Client: The target is diphthamide biosynthesis protein 2 from Mesangiospermae, possibly a single domain of it: MKHLYAVRYDTAANQFSRDVSHLMKILRRRYYLVEKAKDANIVGILVGTLGVAGYLDIIEQMKNLIKTAGKKSYTLVMGRPNSAKLANFPECEVFVYVSCAQTALLDSKEFLAPVITPFEAVLAFSR

The starting minibinder is: SKEKEKKFNFLIKQLKESIEALEEVLKEIKKGEGSEENRERALKIIARIIMQIYALIKIIKEMNQ

A model of the two together, with the target as the first chain:
């Protein structure tokens, strides 16, 4: 009884440790992408085709944020981003994906340039 | 200042949306869908919330200066 309890408790602690380690890896990745975005001169603002009207306020905020940071922006209307679509805009060194929070969980490992959220753009481009 | 207040309000709105997204993922997990994909989604949203909280703390410190 006591021995089995100790083994089960230790197994649960190992899984928690893996989850924390993975979370730290995700955090390091996101902050790395924010730092890369700071060095960009040309920023692509990605907007979904069905979301343009619903996100006008955020799009304008991103345009102003980028301009105030001394950078250029292009607003790019497309469906869900992928490597092929983004490859059409090689001049864009970073992309800000304007979408709802549930759909903005992009895995940027497949992209040749950083894809960040509007929140992360605030971190990167605010002084 | 007004600029810092606008930034604060924007981050609060973003944080609220992140919490709602996490709630949706947790509902899927509770339905017995403890897939690796749903765990990954939850960890990514949690990471985003941590970054948002840290940014809000920084703004609060700046507003007191």
């Amino acid at each position: 009884m006591k021995h089995l309890y100790a083994v089960r408790y230790d197994t649960a602690a190992n899984q928690f440790s893996r989850d924390v380690s993975h979370l730290m890896k995700i955090l390091r990745r996101r902050y790395y992408l924010v730092e890369k975005a700071k060095d960009a001169n040309i920023v692509g603002i990605l907007v979904g085709t069905l979301g343009v009207a619903g996100y006008l306020d955020i799009i304008e905020q991103m345009k102003n944020l980028i301009k105030t940071a001394g950078k250029k922006s292009y607003t790019l209307v497309m469906g869900r981003p992928n490597s092929a679509k983004l490859a059409n805009f090689p001049e864009c060194e970073v992309f800000v994906y304007v979408s709802c929070a549930q759909t903005a969980l992009l895995d940027s490992k497949e992209f040749l340039a950083p894809v960040i959220t509007p929140f992360e753009a605030v971190l990167a481009f605010s002084r | 200042s007004k600029e810092k207040e606008k930034k604060f309000n924007f981050l609060i709105k973003q944080l609220k949306e992140s919490i709602e997204a996490l709630e949706e993922v947790l509902k899927e997990i509770k339905k017995g869908e403890g897939s690796e994909e749903n765990r990954e989604r939850a960890l990514k949203i949690i990471a985003r919330i941590i970054m948002q909280i840290y940014a809000l703390i920084k703004i609060i410190k700046e507003m007191n200066q």

Consultant: Every structure and every verdict on binding here comes from a prediction, not a measurement.

Client: What happens with R41W, L43F and A55I in the binder's second helix?

Consultant: The modelled interface deteriorates sharply, and the variant cannot be placed reliably on the target. In the starting design, L43 rests against target H22, A55 grazes target F119 and L123, and R41 has no consistent partner. All three side chains grow, so crowding is plausible, but no single mutation can be blamed. The starting design remains the parent.

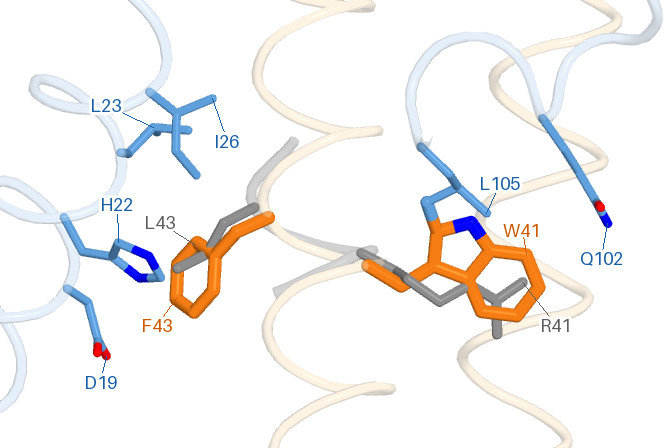
Binder mutations L43F and R41W near target H22, I26 and L105, with old side chains gray, new ones orange and target residues blue. The close-ups each come from a single predicted structure, whose polar contacts are dashed; the description keeps to bonds found in a majority of the models.

Client: What about E40D, K44L and A47V?

Consultant: They are predicted to be strongly deleterious, again leaving no trustworthy pose. The parent's E40 hydrogen-bonds to target H22, K44 lies against target I26, and A47 sits on target I26 and L27. Aspartate may be too short for that bond, or branched valine too wide for alanine's place.

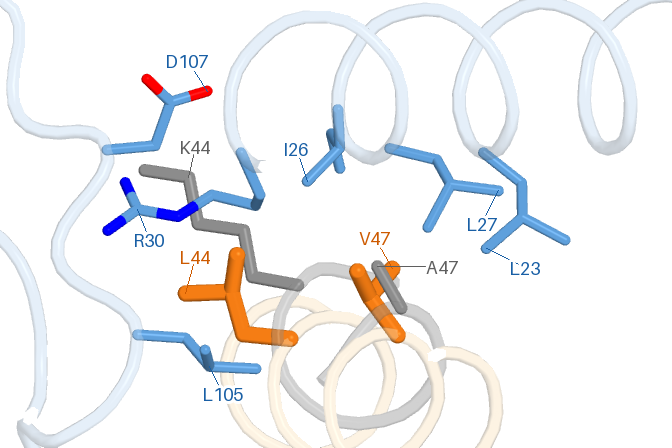
Binder mutations A47V and K44L with target I26, L27, R30 and L105.

Client: And A47V combined with L11N and E40L?

Consultant: The modelled interface deteriorates greatly. V47 does contact target L23, I26 and L27, but L40 cannot hydrogen-bond to target H22. In the first helix, polar N11 only brushes target F119 and V122, which leucine covers in the parent, and binder K7 and F10 also lose V122. These losses probably outweigh the new contacts made by binder Y54 and A55.

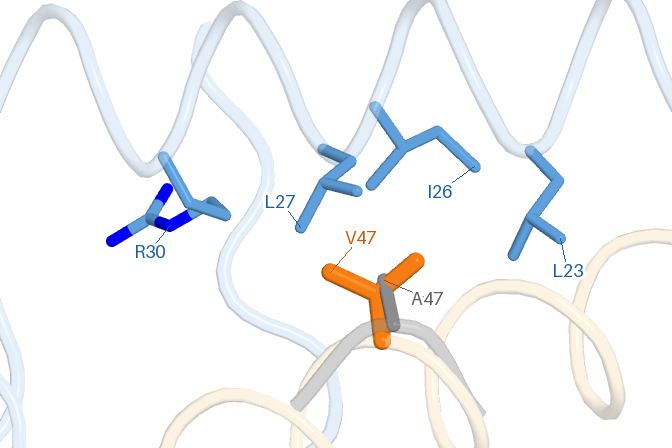
Binder mutation A47V among target L23, I26, L27 and R30.

Client: What does Q14E do alone?

Consultant: It is predicted to be beneficial, and this variant becomes the parent. In the first helix, Q14 only skims target F119, and E14 is similarly peripheral to target I58, S99 and F119, so its own contacts don't explain the gain. The effect may be indirect: binder R48 gains contact with target A104 and L105 and a hydrogen bond to the A104 backbone, although some packing on target V122 and I26 goes.

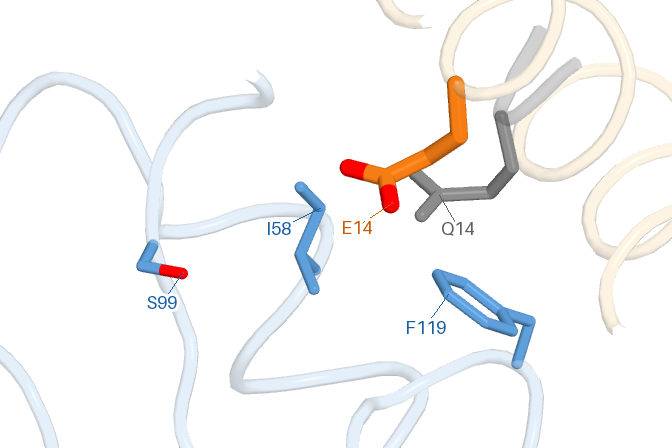
Binder mutation Q14E beside target I58, S99 and F119.

Client: How do K6T, F10M and E36Y fare on that parent?

Consultant: Together they are predicted to be highly deleterious. T6 gains contact with target Q61, and M10 keeps target I58 while trading P118 for Q61 and M62. Y36 finds no stable partner. Elsewhere, the hydrogen bonds from binder E40 to target H22 and from binder R48 to target A104 disappear, which may cost more than the new packing returns.

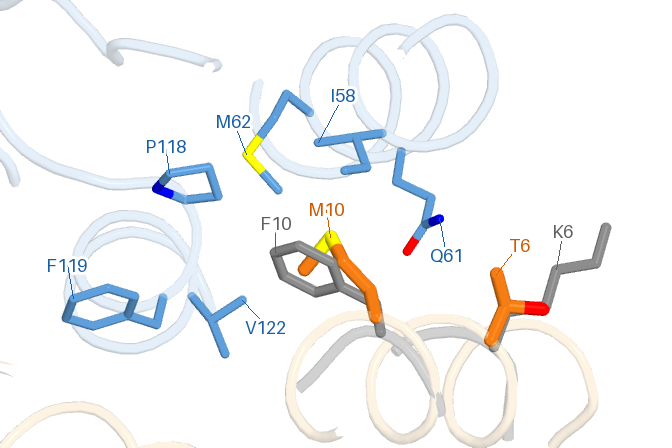
Binder mutations F10M and K6T with target I58, Q61, M62 and P118.

Client: Suppose the second helix takes K44I, R48I and M51F.

Consultant: That variant is predicted to be neutral, so the parent stays. I44 meets target L105 and L106, while I48 meets target A101 and L105 without arginine's hydrogen bond. F51 covers much of methionine's site, including target R30, Y31 and F119. The binder shifts, gaining first-helix contacts but losing the salt bridge from its R39 to target D19. Gains and losses appear to cancel.

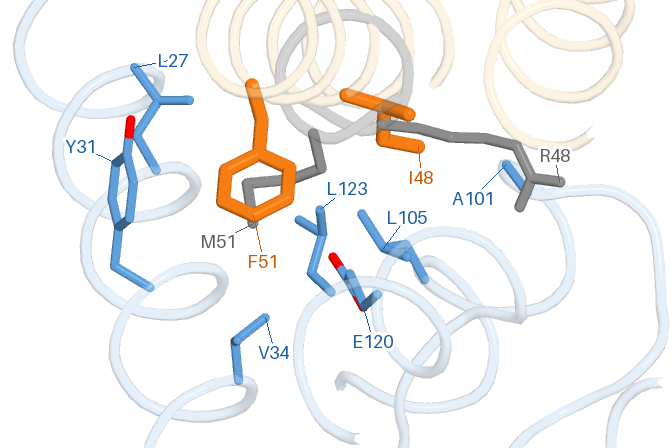
Binder mutations M51F and R48I with target Y31, A101, L105 and L123.

Client: What about M51K by itself?

Consultant: The modelled interface deteriorates severely, with no dependable placement of the binder. The parent's M51 nestles among target L27, R30, Y31, F119 and E120. Lysine is also long and flexible, but it would probably bury a charge where the target needs a nonpolar side chain.

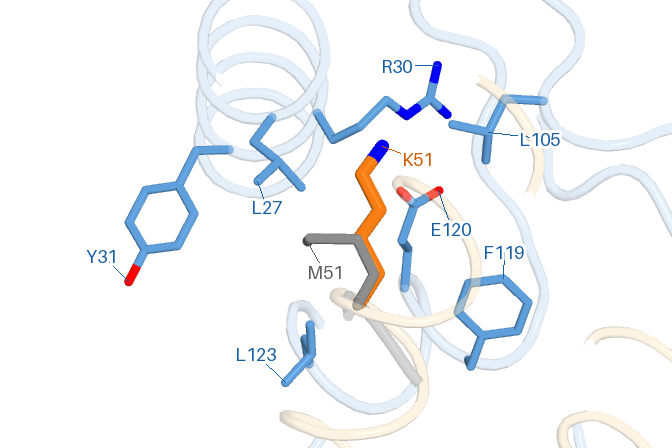
Binder mutation M51K, laid onto the parent's pose, with target L27, R30, Y31 and F119.

Client: And L43Q?

Consultant: It is predicted to be strongly deleterious. Leucine lies against target D19 and H22; glutamine keeps H22 and adds a hydrogen bond to the D19 backbone. Meanwhile, binder R48 and K58 lose their bonds to the target backbone at A104 and L123. A polar group must shed water to enter an interface, and the new bond may not repay that cost.

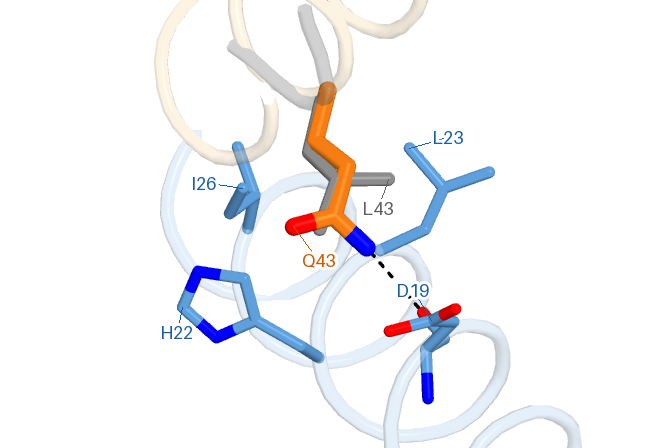
Binder mutation L43Q near target D19, H22, L23 and I26.

Client: What comes of F10V, E17L and Q52K?

Consultant: The modelled interface deteriorates so far that no convincing pose emerges. In the parent, F10 touches target I58 and P118, Q52 rests on target F119, and E17 hardly reaches target A101. Valine could leave a gap, and lysine could put a charge against a nonpolar patch, but their effects cannot be separated.

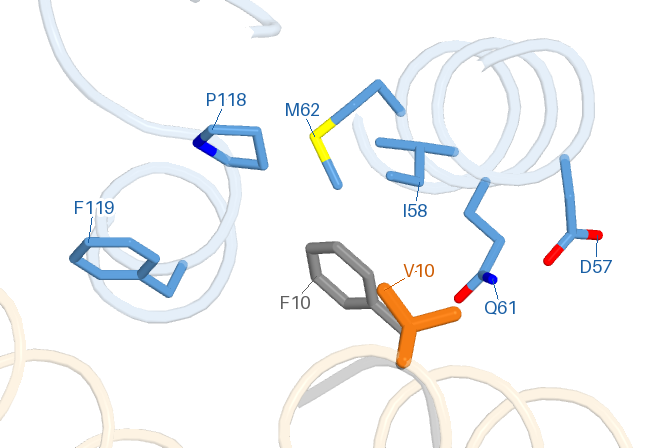
Binder mutation F10V, superimposed on the parent's pose, with target I58, Q61 and P118.

Client: How about K6R, K7L and K61E?

Consultant: The modelled interface improves, making this the new parent. R6 forms a salt bridge with target D57. L7 settles against target Q61 and V122 and hydrogen-bonds to Q61 through its backbone, whereas both original lysines make only glancing contact. Binder position 61 has no steady partner before or after. The first helix's additions plausibly outweigh binder R48 losing target A104 and binder M51 losing target E120, though the credit belongs to the set.

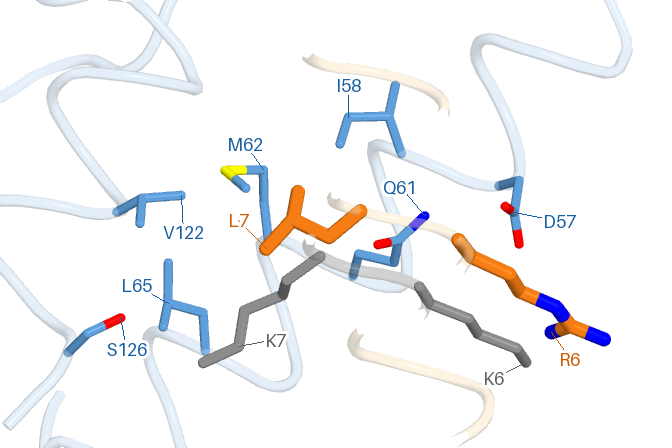
Binder mutations K7L and K6R with target D57, Q61 and V122.

Client: What follows from adding F10N, I45L and Y54M?

Consultant: The combination is predicted to be beneficial, and all three are carried forward. N10 exchanges phenylalanine's packing against target I58 and P118 for hydrogen bonds to target D57 and Q61, partners that suit an amide able to both donate and accept. L45 reaches target A104, where isoleucine has no lasting contact. M54 keeps target L123 but gives up Y31. Binder M51 also regains target E120, while L7 loses its backbone bond. Which mutation matters most is unresolved.

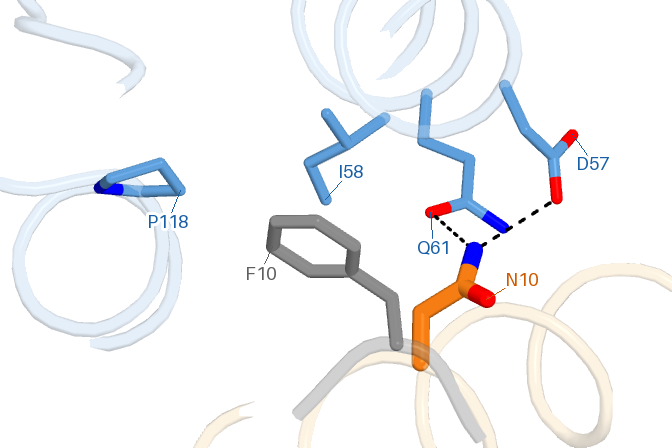
Binder mutation F10N with target D57, I58, Q61 and P118.

Client: Does E62N change anything?

Consultant: It is predicted to be neutral and is not kept. Near the end of the second helix, either side chain only brushes target S126 and R127, so the charge probably matters little there.

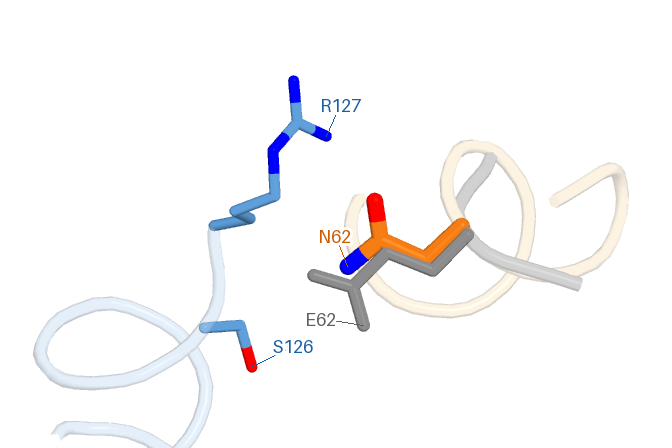
Binder mutation E62N beside target S126 and R127.

Client: And L11F?

Consultant: The modelled interface is about as good as before, and the parent stands. Leucine contacts target F119, and the larger ring adds target I58, P118 and V122. However, binder A55 and I59 lose their hold on V122, even as binder K58 and E62 pick up contacts. The ring seems to redistribute packing around one patch without a net gain.

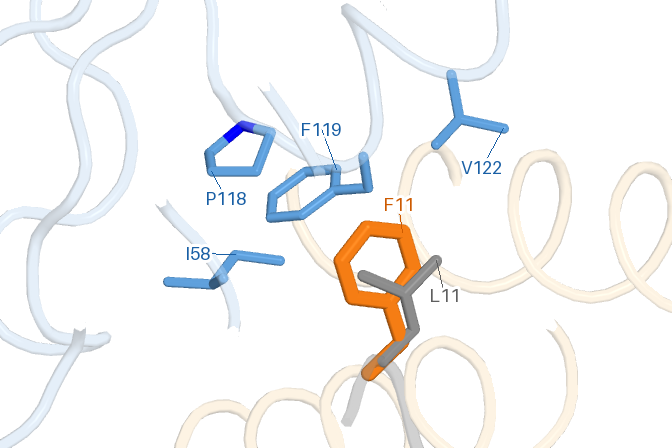
Binder mutation L11F among target I58, P118, F119 and V122.

Client: What does M51K do in the current parent?

Consultant: Once more it is predicted to be severely deleterious, with no credible pose. M51 still sits among target L27, R30, Y31, F119 and E120, and the mutations adopted elsewhere apparently cannot compensate for a charge here.

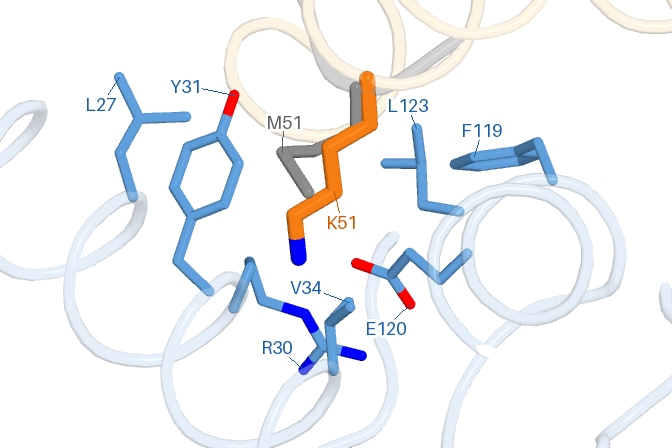
Binder mutation M51K, overlaid on the parent's pose, with target L27, Y31, F119 and E120.

Client: What about L7P, E14A and K58E?

Consultant: The modelled interface deteriorates, though less drastically. P7 retains target Q61 but loses V122, A14 gives up glutamate's faint contacts, and E58 touches target S126 as lysine does. Binder N10 loses its bond to target D57, and R48 its packing against target L105. Proline lacks the backbone hydrogen that helices use, so it may disturb the first helix, but the other mutations could contribute.

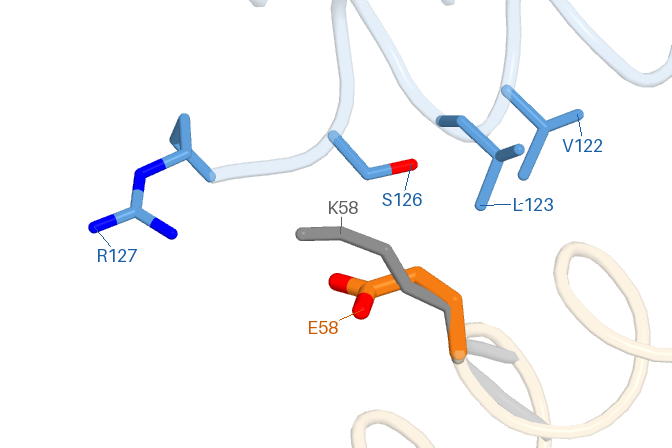
Binder mutation K58E near target V122, L123, S126 and R127.

Client: How do R6N, L45W and A55F turn out?

Consultant: They are predicted to be very deleterious. N6 loses the salt bridge to target D57, W45 moves from target A104 to A101, Q102 and L105, and F55 meets the same target F119, V122 and L123 as alanine. Binder R48 and M51 both lose target F119, which suggests that the big rings wedge the central contacts apart.

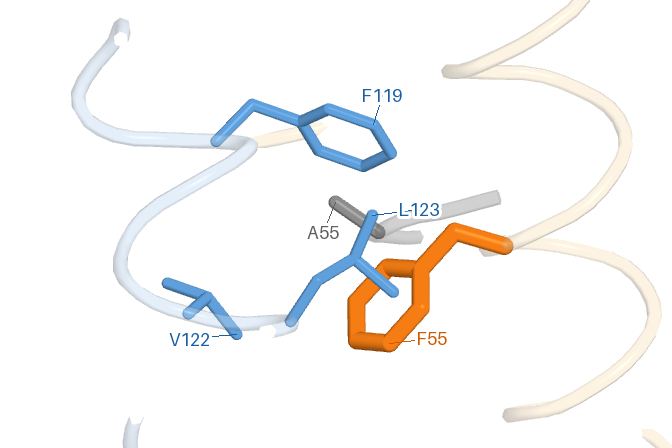
Binder mutation A55F with target F119, V122 and L123.

Client: And R6K alone?

Consultant: This reversion is predicted to be neutral, so the parent keeps arginine. Lysine merely grazes target Q61, and both the salt bridge and binder N10's hydrogen bond to target D57 vanish. Those bonds therefore look dispensable in this setting, a reason not to credit the earlier gain to K6R alone.

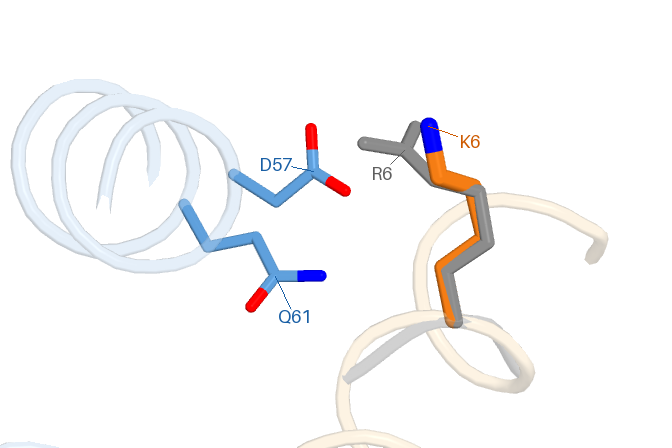
Binder mutation R6K beside target D57 and Q61.

Client: Which design is best overall?

Consultant: It carries K6R, K7L, F10N, Q14E, I45L, Y54M and K61E, and its interface is confidently modelled and predicted to be far better than the starting one: SKEKERLFNNLIKELKESIEALEEVLKEIKKGEGSEENRERALKLIARIIMQIMALIKIIEEMNQ

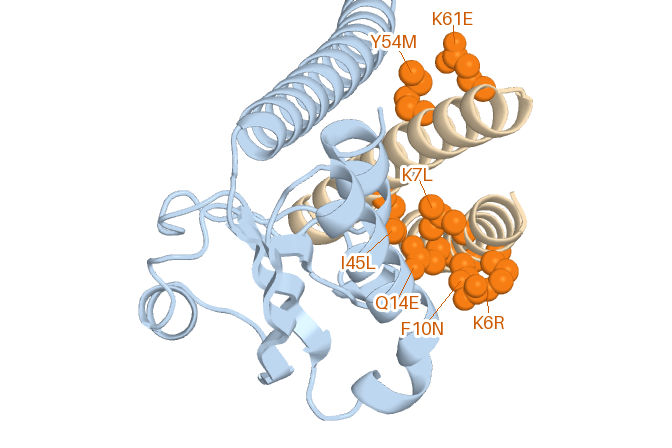
The whole final complex, with the target pale blue, the binder pale orange and side chains that differ from the start as orange spheres.

Client: So what does this target want from a binder?

Consultant: The predictions favor a largely nonpolar face on the second helix. At its center, binder M51 spans target L27, Y31 and F119; phenylalanine is tolerated there in one combination. Binder L43 lies on target D19 and H22, while I46, A47 and I50 cover target L23, I26 and L27. Binder M54, A55 and I59, joined by L7 and L11 from the first helix, cover target F119, V122 and L123.

Around that core, the favored design places polar partners: binder R39 for target D19, E40 for target H22, and N10 for target D57 and Q61. Binder L45 and R48 engage the target loop around A104, and glutamate is preferred to glutamine at binder position 14 despite little direct contact.

The clearest things to avoid in the binder are lysine at 51 and glutamine at 43, each predicted to be strongly deleterious alone. With less certainty, since these mutations come in groups, the predictions favor keeping 47 and 55 small, 11 nonpolar, 40 as glutamate and 7 free of proline.